Researcher: A tyrosine sits in a long loop beside the sheet of HapK, a bacterial REDY-like protein, and that loop and sheet form our site.

The target sequence is: MAKYLVLAMTNPLPGRDSEFNEWYDRVAIPAYASLPHVRPLGRYRSVPHDGYEFEMKDIGFEYLSVYEIETDDLEAAFSEIRVALAKATEEGRYHFSQTIDKGRFFEPVFVQI

The starting minibinder, 83 residues long, is: MIKVYLFLLIQNKETGEIPHILLGRVEAEDEEELQRIIDRELERMEEIAEELGLDPEDITIKALVAPDDEDSSGYYVGVFEPR

A model of the two together, with the target as the first chain:
Amino acid sequence: MAKYLVLAMTNPLPGRDSEFNEWYDRVAIPAYASLPHVRPLGRYRSVPHDGYEFEMKDIGFEYLSVYEIETDDLEAAFSEIRVALAKATEEGRYHFSQTIDKGRFFEPVFVQI
Amino acid sequence: MIKVYLFLLIQNKETGEIPHILLGRVEAEDEEELQRIIDRELERMEEIAEELGLDPEDITIKALVAPDDEDSSGYYVGVFEPR
């Protein structure tokens, strides 16, 4: 059984922040939390900061969602997450998943050692 | 030239909560320069933890590195080092 940290970096489609965040908070996060091996750790919004101007550059993502997965089969866990997310989106009668700019999505996964 | 995304986290050891996270892109000439940048940013995260009033025994400070190679819609398996 290994533990993974997933950092999902996303952008809403232009002008769709409110709908994007409503779907994320009302549909996506509860769907993740419904799975016993998945634990949402928080959502974050990018803000300007001083102090890193010469070593780190802006990455072009507005929102970050962090969640933890504990599993011995990561591919199966992501399959379950996709199914749960699709079901929750349909049941919520919101199709706000179309508010996400899918061309600007990056979700690195890190194993905890 | 090494190009990475760098994620710097302060994480509660027991709850997993992340009270502070910093994320950016880093360009370094080689692995030695990258490590120097990471070490300096980790030192700053320690200062931030102190400013937030967090007990060092309750937290882990981590640097997570992912390749900045644009083709990363899949899984990355990275190594992160606890502080």
């Amino acid at each position: 059984m290994a533990k993974y940290l997933v950092l999902a970096m996303t952008n809403p489609l232009p002008g769709r922040d409110s709908e994007f965040n409503e779907w994320y908070d009302r549909v996506a996060i509860p769907a993740y939390a419904s799975l016993p091996h998945v634990r949402p750790l928080g959502r974050y919004r990018s803000v300007p900061h001083d102090g890193y101007e010469f070593e780190m550059k802006d990455i072009g993502f507005e929102y970050l969602s962090v969640y933890e997965i504990e599993t011995d089969d990561l591919e199966a866990a992501f399959s379950e997450i996709r199914v749960a997310l699709a079901k929750a989106t349909e049941e919520g009668r919101y199709h706000f998943s179309q508010t996400i700019d899918k061309g600007r999505f990056f979700e690195p996964v890190f194993v905890q050692i | 030239m090494i190009k990475v995304y760098l994620f710097l986290l302060i994480q509660n050891k027991e709850t997993g909560e992340i009270p502070h996270i910093l994320l950016g892109r880093v360009e370094a000439e080689d692995e030695e320069e990258l490590q120097r940048i990471i070490d300096r940013e980790l030192e700053r995260m320690e200062e931030i933890a102190e400013e937030l009033g967090l007990d060092p025994e309750d937290i882990t400070i981590k640097a997570l590195v992912a390749p900045d190679d644009e083709d990363s819609s899949g899984y990355y398996v990275g190594v992160f080092e606890p502080r």

How do they meet?

Modeller: Every structure and binding outcome here is a computed prediction, and none is a measurement. The binder's Tyr5, Phe7, Leu64 and Ala66 cover a hydrophobic patch that includes target Met9, Phe106 and Phe110. Binder Ile21 rests against target Tyr44, while binder Arg25, Glu27 and Arg44 reach the loop carrying that tyrosine, target Tyr52.

Researcher: What does R25I/E27A/I48M do to the binder?

Modeller: Predicted affinity is about unchanged, so the start remains the current lead. Target Lys57 loses its backbone hydrogen bond with Arg25 and its salt bridge with Glu27, and the new side chains make little or no contact. Those polar links appear dispensable here.

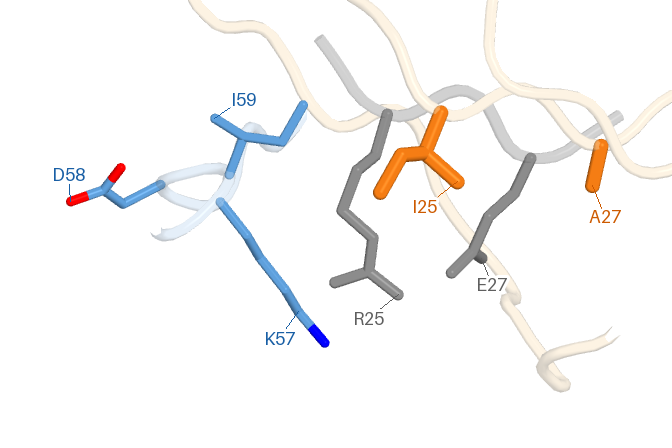
R25I/E27A near target Lys57, Asp58 and Ile59, with old side chains gray, new ones orange and target residues blue. These views use one predicted model apiece and draw its polar contacts as dashes; the text goes by what most predictions agree on, which may be fewer bonds.

Researcher: And Y5F/L52K?

Modeller: Predicted affinity increases, and this mutant becomes the current lead. Without its hydroxyl, the first-strand ring trades target Ile59 for Phe110 while keeping Phe106. Phenylalanine may suit that oily patch, but L52K could also contribute, although this helix position stays clear of the target.

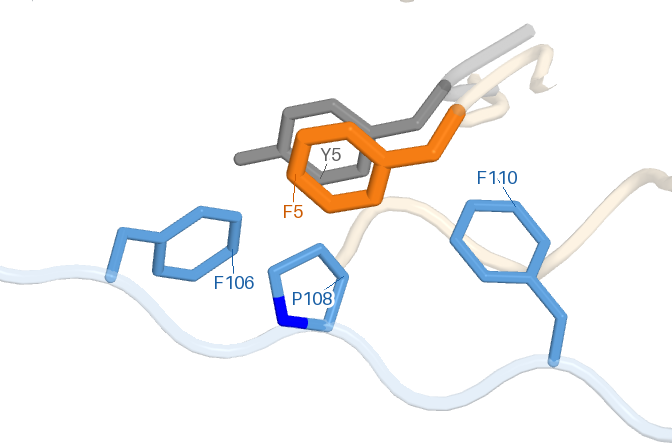
Y5F beside target Phe106, Pro108 and Phe110, with the old binder overlaid on the new pose.

Researcher: How does R40H/Y75F fare?

Modeller: It is computed to be unfavorable and is dropped. In the helix, His40 loses arginine's salt bridge to target Glu53. Loop residue 75 still touches target Phe54 but loses its backbone bond to Lys57. Either loss could matter.

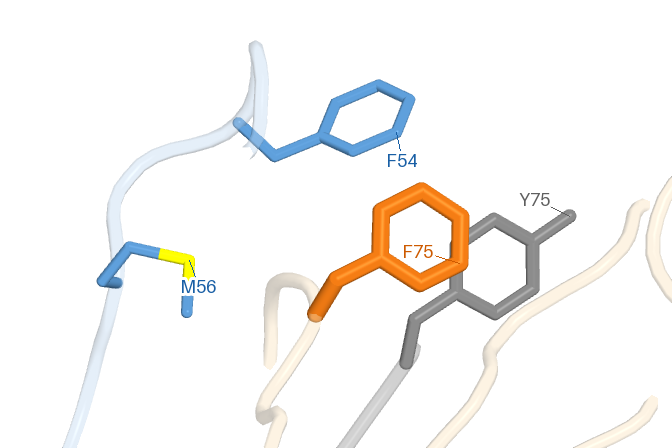
Y75F with target Phe54 and Met56.

Researcher: What about R25W/E81I?

Modeller: Predicted affinity decreases. Trp25 gains packing and a backbone bond with target Lys57, and Ile81 preserves glutamate's contacts, but binder Arg44 comes off target Tyr52. The contacts offer no clear explanation, and neither substitution is kept.

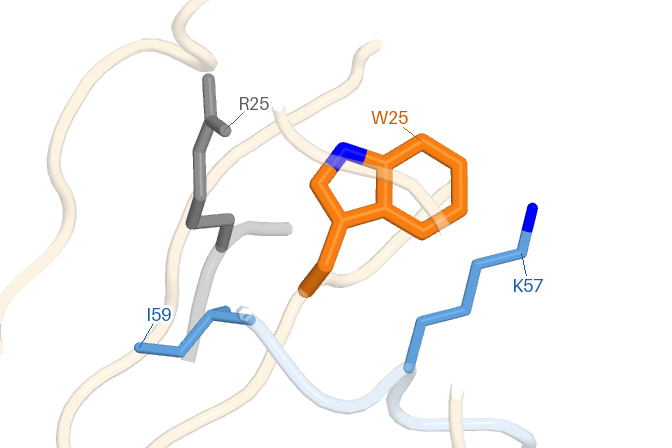
R25W with target Lys57 and Ile59.

Researcher: And E33A/E81Y?

Modeller: The pair is unfavorable in the prediction, so the lead stands. Glu81, in the fourth strand, bonds backbone to backbone with target Arg45 and leans on Val47; tyrosine does neither. Helix position 33 makes no lasting contact either way, so disrupted strand pairing is the likelier cause.

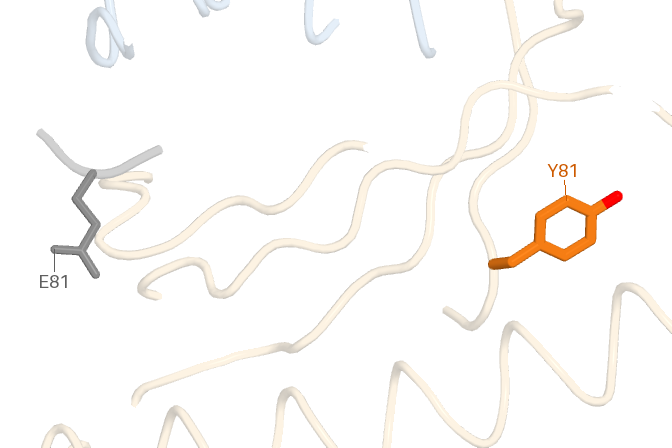
E81Y with the old binder overlaid on the new pose and no target residue near enough to draw.

Researcher: What comes of F5Y/Y75F?

Modeller: Computed affinity holds level, and the lead stays. Tyr5 keeps target Phe106 and Phe110, while Phe75 moves from target Phe54 to Met56 with its backbone bond intact. This weakens the case for Y5F alone causing the earlier gain, and points toward R40H in the R40H/Y75F loss.

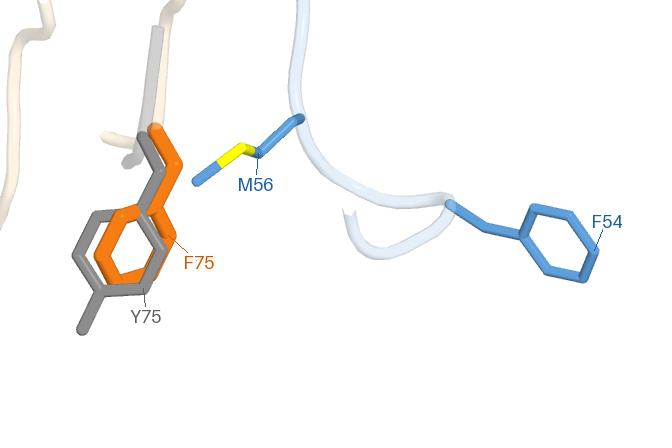
Y75F beside target Phe54 and Met56.

Researcher: How about S72T/R83I?

Modeller: This is computed to be favorable, and both substitutions carry forward. Arg83 has a salt bridge to target Asp25 but lies near the positive charge of target Arg43. Isoleucine keeps the backbone bond to Arg43 and nestles against it, Tyr44 and Tyr63. Relief of repulsion plausibly outweighs the lost bridge, though Thr72, which lacks a stable contact, may share the credit.

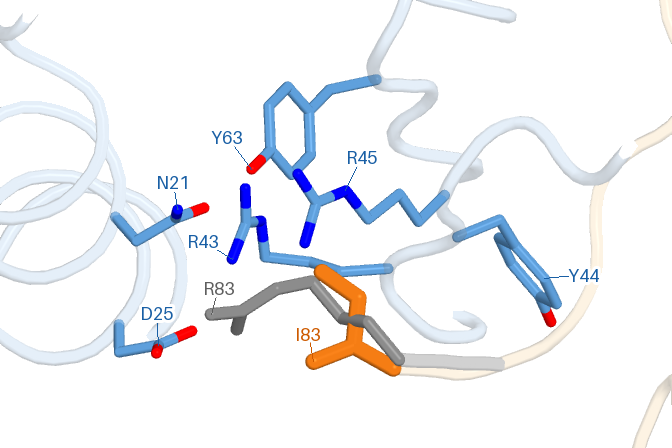
R83I among target Asn21, Asp25, Arg43, Tyr44, Arg45 and Tyr63.

Researcher: What happens with D71G/V77S?

Modeller: Predicted affinity decreases, and the mutant is set aside. Val77, in the fourth strand, fits against target His49, Tyr52 and Met56 and forms backbone bonds with His49, Lys57 and Ile59. Serine only grazes that loop, probably being too small and polar to hold it. Position 71 is off the interface before and after.

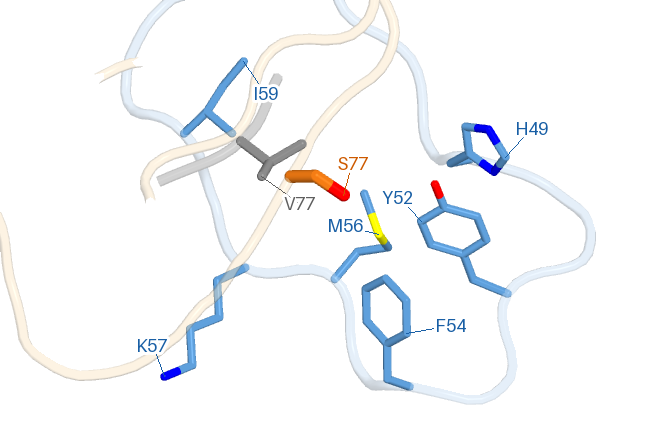
V77S with target His49, Tyr52, Phe54, Met56, Lys57 and Ile59.

Researcher: And R40L/V77Q/V79F?

Modeller: Predicted affinity decreases sharply, so none is kept. Gln77 hydrogen-bonds to target Tyr52 but gives up valine's backbone bonds. Phe79 stops packing against target Val47 and Tyr52, and Leu40 loses target Phe54. The larger strand residues may fit the loop poorly, though the three effects cannot be separated.

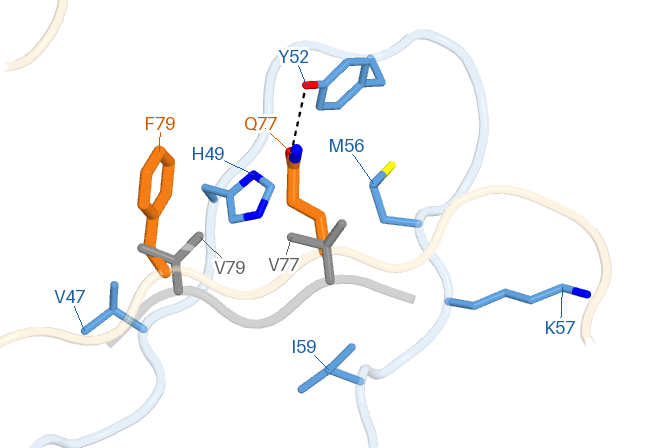
V77Q/V79F with target Val47, His49, Tyr52, Met56, Lys57 and Ile59.

Researcher: What does Y75F/V77S give?

Modeller: A large decrease in predicted affinity, leaving the lead in place. Phe75 retains tyrosine's contacts, whereas Ser77 holds only target Met56. Both serine mutants lose the backbone bonds at 77, which implicates V77S, but the contacts don't explain why this one suffers more.

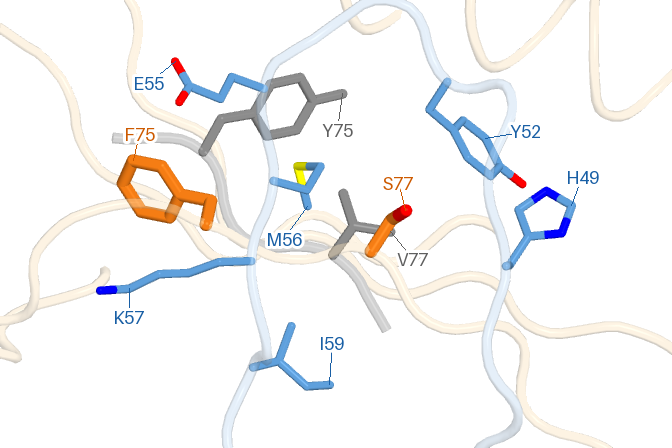
Y75F/V77S with target His49, Tyr52, Glu55, Met56, Lys57 and Ile59.

Researcher: And V26L/Y75F?

Modeller: It is computed to be neutral and is not adopted. Position 26 stays away from the target, and Phe75 keeps target Met56 and the backbone bond to Lys57. The hydroxyl at 75 seems to add little.

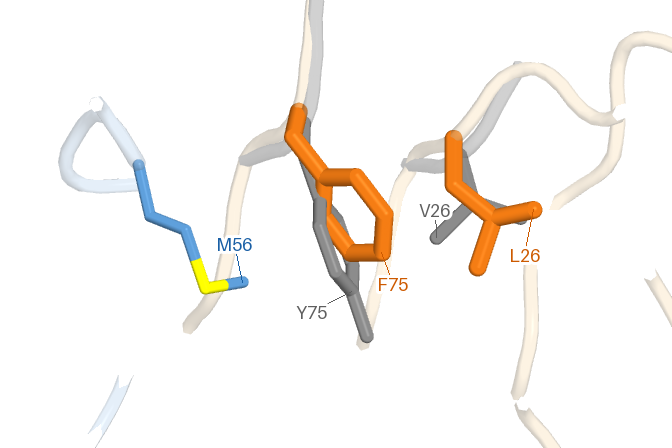
V26L/Y75F with target Met56.

Researcher: What about L22K/L23V/G24L, in the second strand?

Modeller: Predicted affinity increases, making this the current lead. Lys22 hydrogen-bonds to target Tyr52 in place of leucine's packing, and Leu24 supplies a side chain against that ring where glycine has none. Val23 keeps target Met9 but releases Leu7 and Ile59. Giving the tyrosine both polar and nonpolar partners may explain the gain.

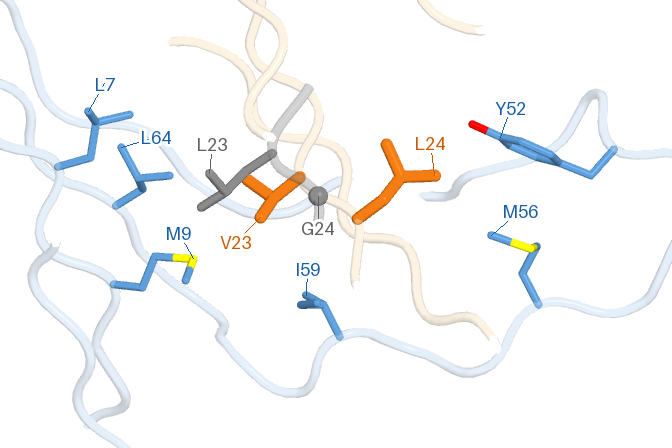
L23V/G24L with target Leu7, Met9, Tyr52, Met56, Ile59 and Leu64.

Researcher: How does L24G/E81Y/P82N compare?

Modeller: It is computed to be strongly unfavorable and is discarded. The binder shifts, and its positions 22 and 24 both leave target Tyr52. Tyr81 again loses the pairing with target Arg45, and Asn82 lacks proline's contact with target Tyr44. Weakening two regions together probably accounts for the size of the loss.

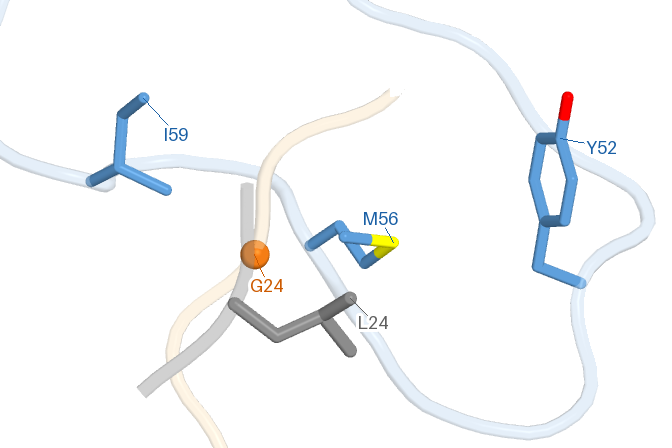
L24G with target Tyr52, Met56 and Ile59.

Researcher: And A66F/Y76M?

Modeller: Predicted affinity hardly moves, so the lead stays. Phe66 reaches beyond alanine's partner, target Phe110, to Phe106 and Pro108. Met76 keeps target Lys57 and Ile59 but loses Asp58. The changes may offset each other, or both may be minor.

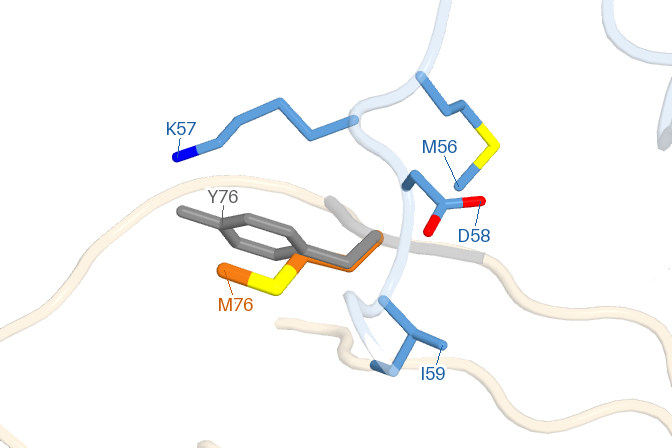
Y76M with target Met56, Lys57, Asp58 and Ile59.

Researcher: What is the effect of F5Y/T15V/L64R?

Modeller: Essentially none on modelled affinity, and nothing carries forward. Tyr5 exchanges target Met9 for Ile59 while keeping Phe106, Arg64 lies against target Phe110 as leucine does, and Val15 loses only a glancing contact. Either aromatic ring seems acceptable at position 5.

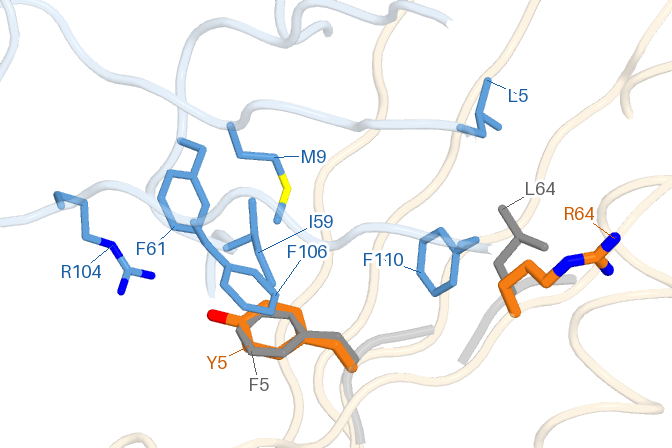
F5Y/L64R with target Leu5, Met9, Ile59, Phe61, Arg104, Phe106 and Phe110.

Researcher: And Q11E/Y75N?

Modeller: The prediction is neutral, with no change of lead. Asn75 loses target Phe54 but retains Met56 and the backbone bond to Lys57, suggesting that the ring at 75 is optional. Glu11 gives up only a faint touch on target Leu41.

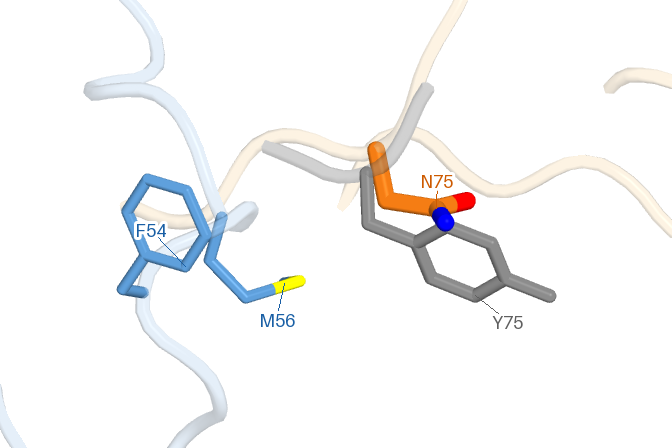
Y75N with target Phe54 and Met56.

Researcher: What about V77N/G78W?

Modeller: Predicted affinity decreases greatly, and the lead is retained. Neither new residue holds the target, so all of Val77's packing and backbone bonds disappear. Asparagine fits the pattern of polar replacements at 77, and tryptophan's bulk may further disturb the strand.

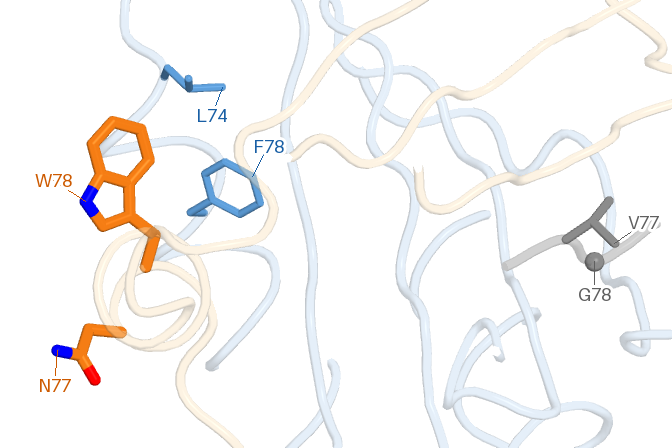
V77N/G78W near target Leu74 and Phe78, with the old binder overlaid on the new pose.

Researcher: How does T15W/V65I do?

Modeller: Computed affinity is much the same, so the pair is left behind. Before and after, loop position 15 merely brushes target Arg39, and strand position 65 skims target Phe110. The extra bulk finds no new packing.

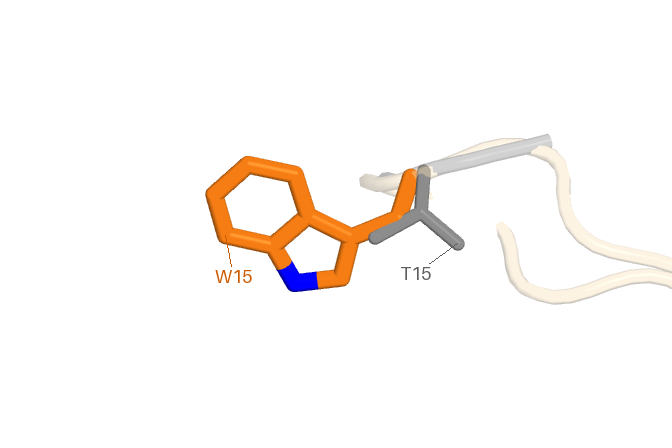
T15W, with no target residue close enough to show.

Researcher: And G16M/S73Q?

Modeller: There is no appreciable change in predicted affinity, and the lead stands. Met16 gains packing against target Arg39, and Gln73 keeps serine's hydrogen bond with target Lys57. Losses elsewhere, including binder Ile18's packing with target Tyr44, may cancel any benefit.

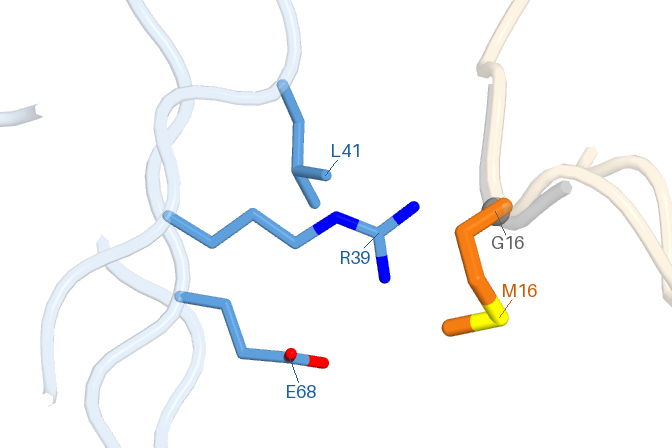
G16M with target Arg39, Leu41 and Glu68.

Researcher: Which design is best overall?

Modeller: The one carrying Y5F/L22K/L23V/G24L/L52K/S72T/R83I. Its predicted affinity is far above that of the start, and its interface is modelled with confidence.

Its sequence is: MIKVFLFLLIQNKETGEIPHIKVLRVEAEDEEELQRIIDRELERMEEIAEEKGLDPEDITIKALVAPDDEDTSGYYVGVFEPI

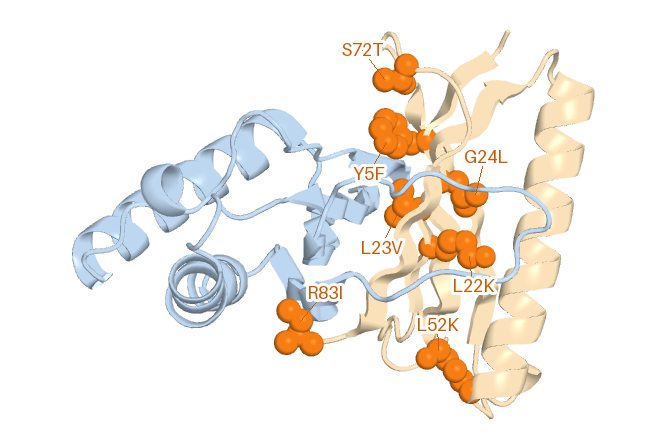
The final complex, with the target pale blue, the binder pale orange and side chains that differ from the start as orange spheres.

Researcher: So what does this target want from a binder?

Modeller: The predictions chiefly favor backbone pairing along the binder's fourth strand and tail: Val77 with target Lys57 and Ile59, Val79 with target Val47, Glu81 with target Arg45, and Ile83 with target Arg43. They favor compact, nonpolar valines at 77 and 79, and an uncharged, hydrophobic residue at 83. Between these, binder Phe80 packs broadly, though no mutant tests it.

They also favor a hydrogen-bonding side chain at 22 with an aliphatic one at 24, both meeting target Tyr52. Aromatic rings at binder positions 5 and 7 cover the patch around target Met9 and Phe106. Since the substitutions come in groups, these individual preferences are inferences.

The predictions argue most consistently against polar residues at 77 and tyrosine at 81, and less certainly against bulk at 78 or 79. Binder positions 15 and 75 tolerate variety, and larger side chains at the rim bring no computed gain.